Engineer: The target is a nuclear transport factor 2 family protein from Flavobacterium: MTPSEKIIHQLYTSIANGAISEMESCYSPNVKFHDPIFGTLKGMEVPKMWKMLIEKSKENLAIEYTIIKSNTYKGTAQWTAIYTFGKNKRQIKNIIKSEFHFKDGLIIKQNDDFNIWNWAKQAFGFSGFLFGWTGYMQKKIHDKAKFSLKNYKEAV

The starting nanobody, numbered sequentially along its chain, is: EVQLAESGGGLVEPGGSLRLSCAASGRTFDIVVMGWGRQAPGKQRELVATILGDGTTAYVDSVKGRFTISRDNAKNTVYLQMNSLKPEDTAVYYCNAIDLSDNLDITDSWGQGTQVTVSS

Analyst: Every structure and binding outcome here comes from prediction rather than measurement.

Engineer: What does A58F do in the binder's CDR2?

Analyst: It outperforms the starting design in silico and becomes the incumbent. Alanine and phenylalanine both rest against target Leu130 and Phe131, so the larger ring probably covers the same hydrophobic patch more fully.

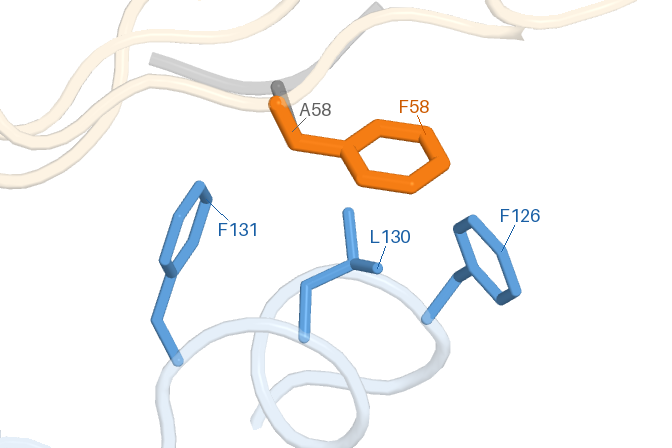
A58F beside target Phe126, Leu130 and Phe131, with the old side chain gray, the new one orange and target residues blue. The close-ups each come from a single predicted structure, whose polar contacts are dashed; the text counts only contacts that most of the models share.

Engineer: And I106R in CDR3?

Analyst: That variant underperforms badly in silico. Isoleucine nestles against target Phe85, Ala123 and Phe124. Of these, arginine keeps only Phe124, adding a hydrogen bond to its backbone, and it sits close to target Arg90. Lost packing and repulsion between like charges are the likely costs.

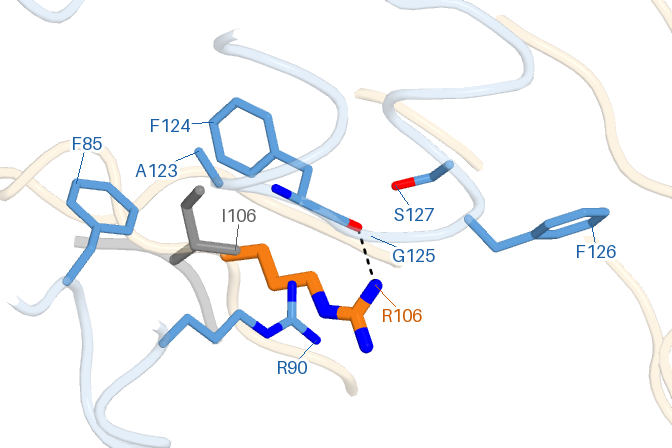
I106R with target Phe85, Arg90, Ala123 and Phe124.

Engineer: How does V32Y fare in CDR1?

Analyst: It underperforms the incumbent by a wide computed margin. Valine lies against target Lys140, whereas tyrosine leaves the binder without a reliable placement. The ring may be too bulky here.

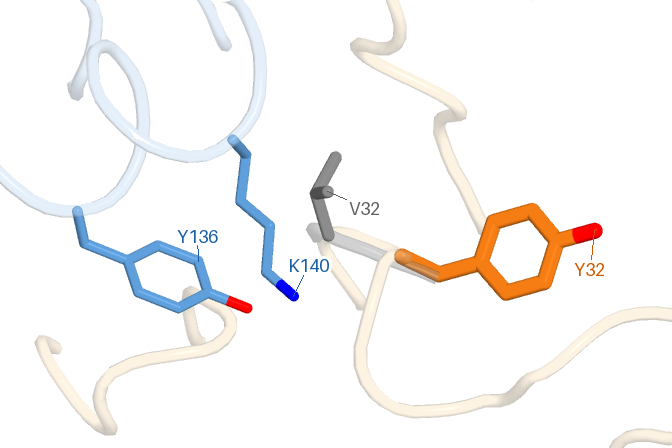
V32Y laid onto the earlier design's pose, near target Tyr136 and Lys140.

Engineer: What about G53I in CDR2?

Analyst: In silico, it underperforms heavily. Glycine just grazes target Tyr136, and with isoleucine the binding geometry becomes uncertain. The loop may need glycine's small size or backbone freedom.

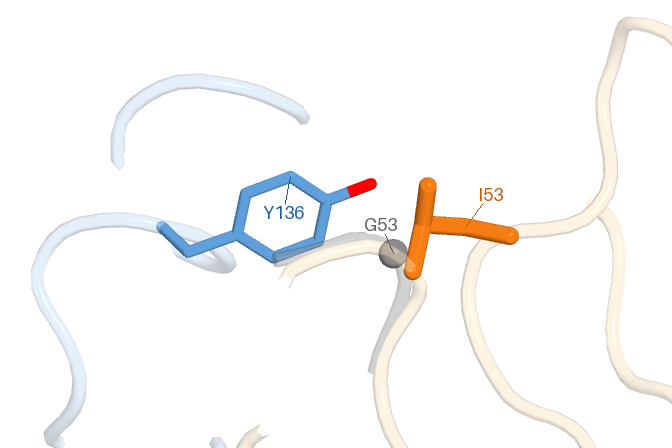
G53I beside target Tyr136.

Engineer: And its neighbor, with L52T?

Analyst: The prediction is about level, so leucine stays. Leucine touches target Phe131, Thr134 and Tyr136, and the smaller threonine lets go of Thr134. Other contacts shift, with binder Val32 reaching target Tyr136 and Met137, which may compensate.

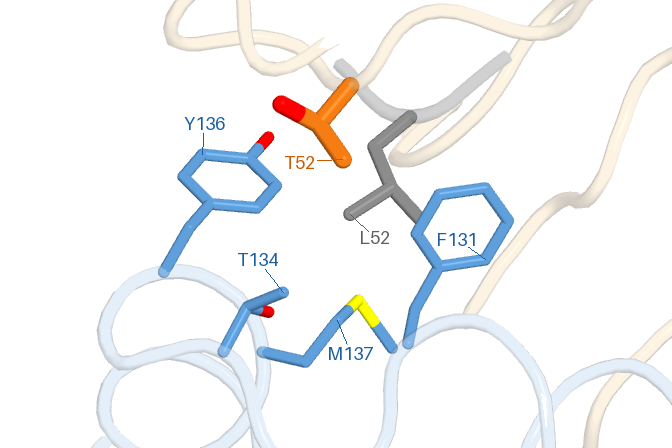
L52T among target Phe131, Thr134, Tyr136 and Met137.

Engineer: What happens with I98S in CDR3?

Analyst: It strongly underperforms in silico. Isoleucine only brushes target Phe124 and Ser127, yet serine yields no dependable pose. Such light contacts don't explain the drop, though isoleucine might support the loop's shape.

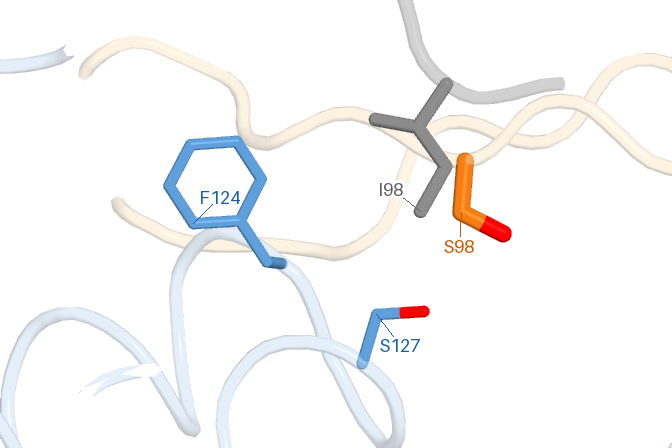
I98S laid onto the earlier design's pose, near target Phe124 and Ser127.

Engineer: Back in CDR2, how does L52V compare?

Analyst: It roughly ties the incumbent in silico and is not adopted. Like threonine, valine keeps target Phe131 and Tyr136 while losing Thr134. Leucine's extra reach appears dispensable.

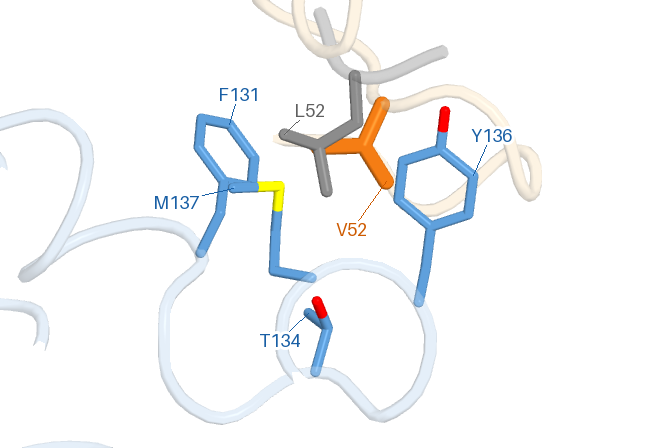
L52V among target Phe131, Thr134, Tyr136 and Met137.

Engineer: What does L100D do in CDR3?

Analyst: The variant underperforms sharply in the predictions. Leucine fits against target Phe124, Lys140 and Lys144, while aspartate gives no trustworthy arrangement. An acid might seem suited to lysines, but their long hydrocarbon stems and the phenylalanine ring probably favor a nonpolar partner.

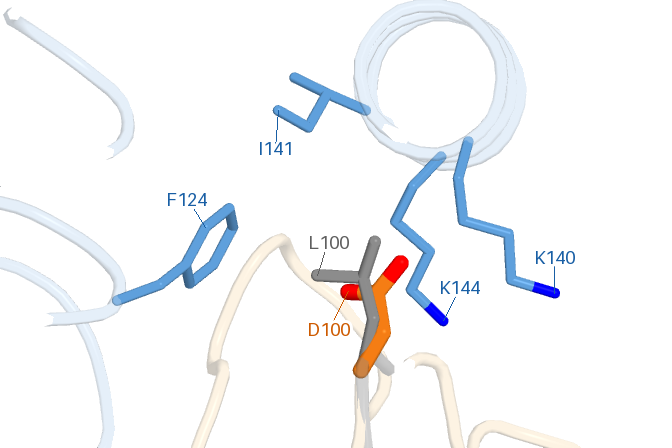
L100D with target Phe124, Lys140, Ile141 and Lys144.

Engineer: And T56R in CDR2?

Analyst: It outperforms by a large margin in silico, joining A58F in the incumbent. Threonine contacts target Phe131, and arginine extends to Thr134 as well. Binder Val33 also gains target Phe131, while binder Val32 loses target Lys140. No salt bridge appears for the arginine, so its longer reach may be what helps.

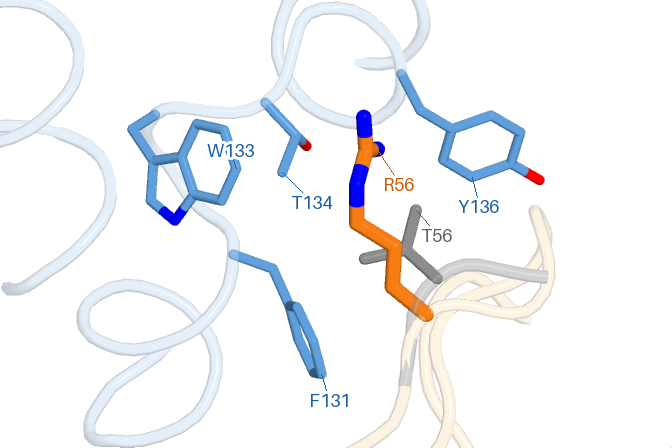
T56R near target Phe131, Trp133, Thr134 and Tyr136.

Engineer: What if that position then takes R56Q?

Analyst: Glutamine underperforms in silico, and arginine stays. Close packing with target Phe131 and Thr134 fades to glancing contact with those residues and Trp133. That fits the idea that length matters, although charge could also contribute.

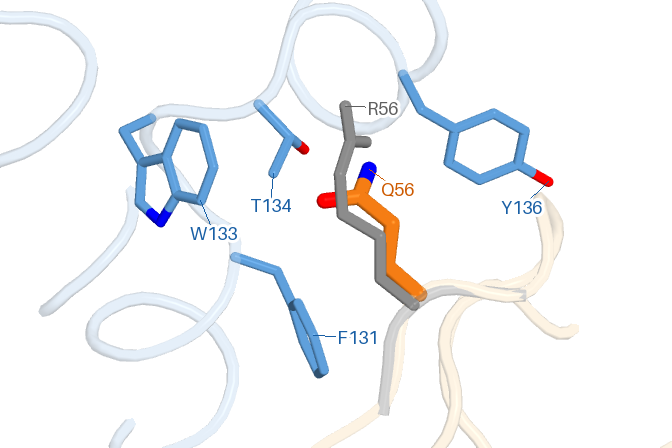
R56Q near target Phe131, Trp133, Thr134 and Tyr136.

Engineer: How about D108P in CDR3?

Analyst: It underperforms severely in silico. Aspartate forms a salt bridge with target Arg90, and the proline variant cannot be placed with confidence. Proline removes the charge and constrains the backbone, and either could be responsible.

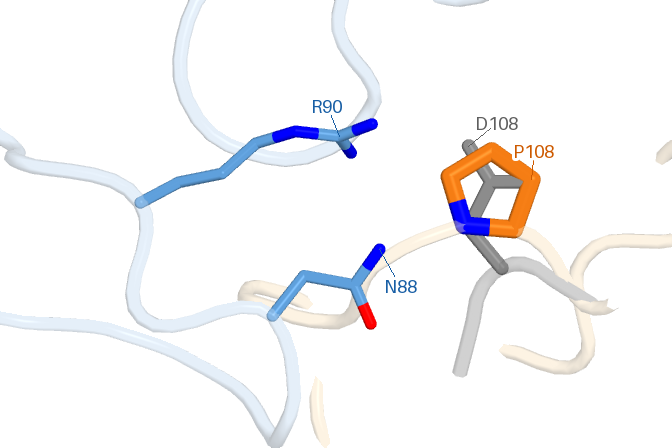
D108P laid onto the earlier design's pose, near target Asn88 and Arg90.

Engineer: What comes of D102M in the same loop?

Analyst: The computed outcome is essentially unchanged, so the incumbent stands. Aspartate makes a salt bridge to target Lys144 and touches Phe147, while methionine lies against both. Binder Asp30 picks up a bridge to that lysine, possibly offsetting the loss.

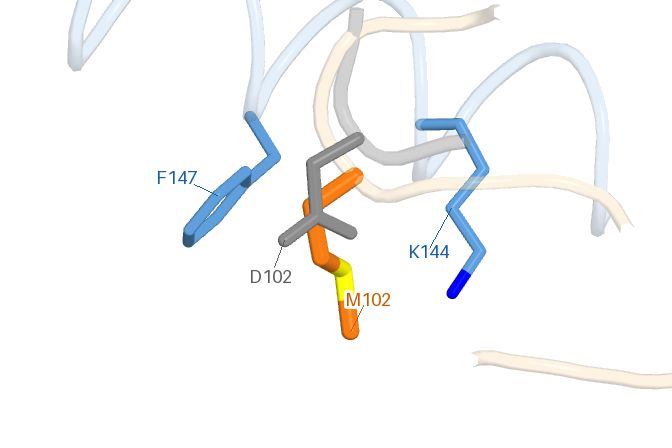
D102M beside target Lys144 and Phe147.

Engineer: And D108E?

Analyst: It performs on a par with the incumbent in silico and is not kept. Glutamate preserves the salt bridge to target Arg90 and adds a backbone hydrogen bond with target Asn88. Either acid seems to serve.

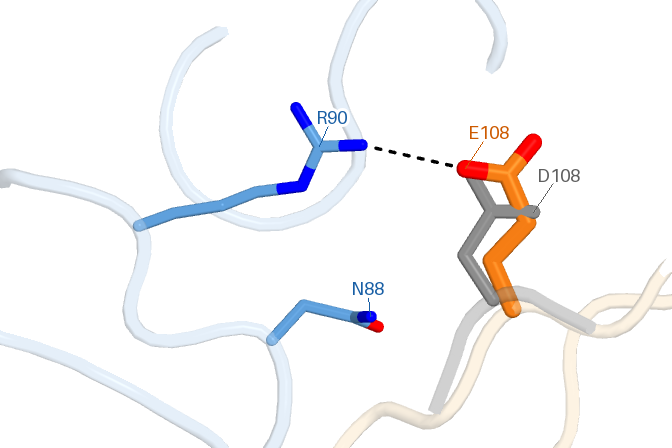
D108E beside target Asn88 and Arg90.

Engineer: What does V33F do in CDR1?

Analyst: In silico, this change underperforms greatly. Phenylalanine keeps valine's contacts with target Ser127 and Phe131 and adds Met137. However, binder Ile98 loses target Phe124, and binder Ile106 loses target Ala123. The ring may gain its own contact at the expense of CDR3's fit.

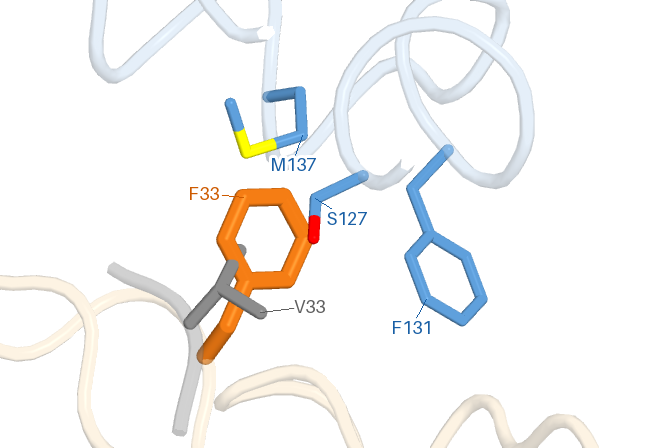
V33F with target Ser127, Phe131 and Met137.

Engineer: How does N103Y fare in CDR3?

Analyst: It outperforms the incumbent in silico and is carried forward. Asparagine offers a backbone hydrogen bond with target Lys56. Tyrosine spreads across target Met52, Lys56, Ser148 and Tyr152, with a backbone hydrogen bond to Ser148, and binder Leu104 gains target Trp119. This broader packing apparently outweighs binder Asp102 losing target Lys144 and Phe147.

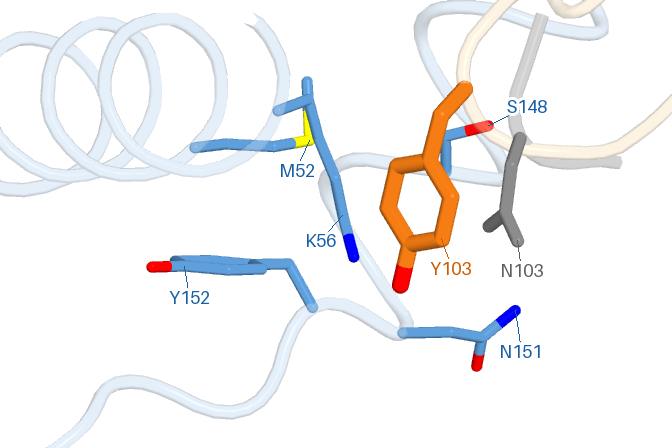
N103Y among target Met52, Lys56, Ser148 and Tyr152.

Engineer: And D54L in CDR2?

Analyst: That variant underperforms by a long way in silico. Aspartate leans on target Tyr136, but leucine finds no stable partner. Binder Asp30 also loses its salt bridge to target Lys140, and binder Arg56 slips off target Thr134, suggesting a disturbance beyond the changed residue.

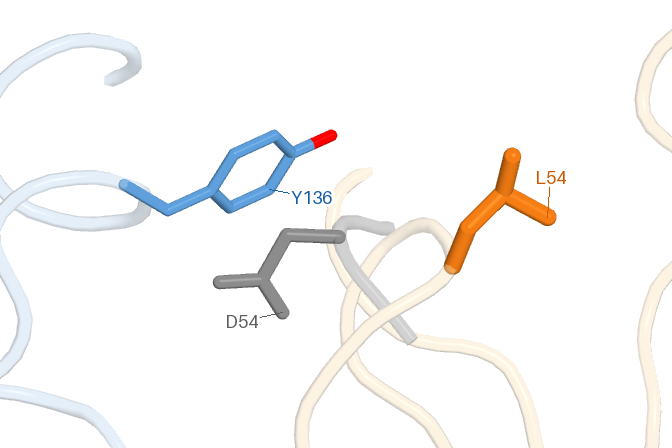
D54L beside target Tyr136.

Engineer: What about Y103L in CDR3?

Analyst: Leucine underperforms tyrosine drastically in silico. It leaves tyrosine's partners for target Ile141, Lys144 and Ala145, while binder Leu104 loses target Trp119, Ile141 and Lys144. The new leucine seems to compete for its neighbor's site.

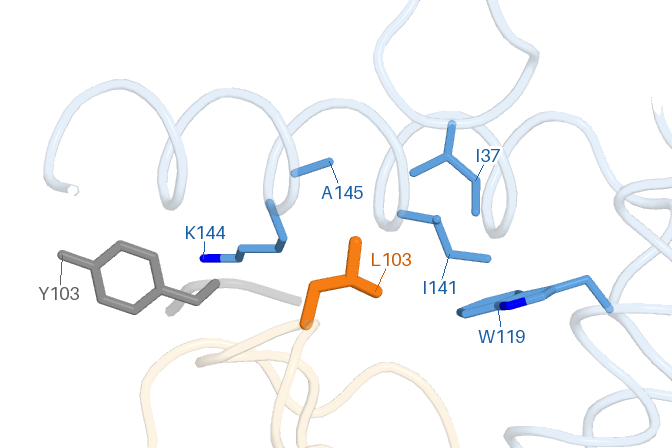
Y103L with the old binder laid onto the new pose, near target Trp119, Ile141, Lys144 and Ala145.

Engineer: How does G53Y compare in CDR2?

Analyst: It substantially underperforms the incumbent in silico. Tyrosine turns glycine's faint touch on target Tyr136 into real packing, but binder Asp105 loses target Gly86 and its hydrogen bond to the backbone of target Lys87. As with isoleucine, bulk at this position seems hard to accommodate.

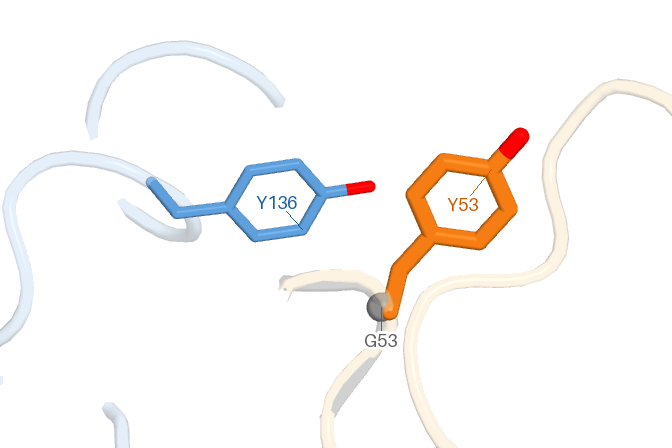
G53Y beside target Tyr136.

Engineer: Which design is best overall?

Analyst: The one carrying A58F, T56R and N103Y, which far outperforms the start in silico and has a confidently predicted interface: EVQLAESGGGLVEPGGSLRLSCAASGRTFDIVVMGWGRQAPGKQRELVATILGDGRTFYVDSVKGRFTISRDNAKNTVYLQMNSLKPEDTAVYYCNAIDLSDYLDITDSWGQGTQVTVSS

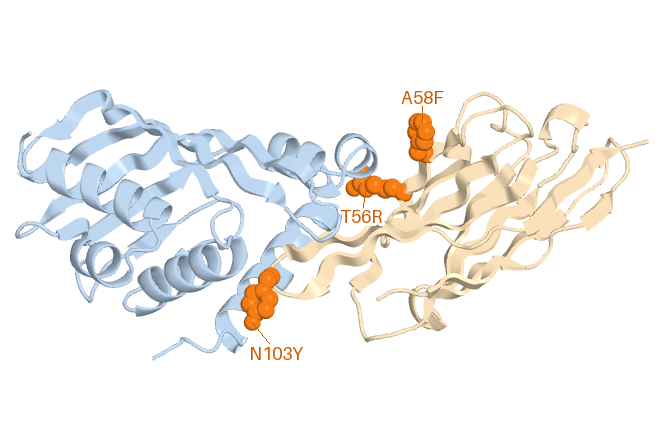
The whole final complex, with the target pale blue, the binder pale orange and side chains that differ from the start as orange spheres.

Engineer: What does this target want from a binder?

Analyst: The predictions favor broad hydrophobic packing supported by selected charge pairs. In the binder's CDR3, nonpolar Ile98, Leu100, Leu104 and Ile106 cover the surface around target Phe85, Trp119, Phe124 and Ile141. Tyrosine at binder position 103 extends the interface to target Met52 and Tyr152. An acid at binder position 108 pairs with target Arg90, and binder Asp30 pairs with target Lys140.

In CDR2, they favor an aromatic ring at 58 against target Leu130, a long arginine at 56 across target Phe131 and Thr134, and binder Gly53 and Asp54 beside target Tyr136. Binder position 52 tolerates valine or threonine, and 102 tolerates methionine.

They disfavor bulky replacements at binder positions 32, 33 and 53, polar or charged ones at 98, 100 and 106, leucine at 54 or 103, and proline at 108. A new local contact can come with a poorer prediction when CDR3 loses its hold elsewhere.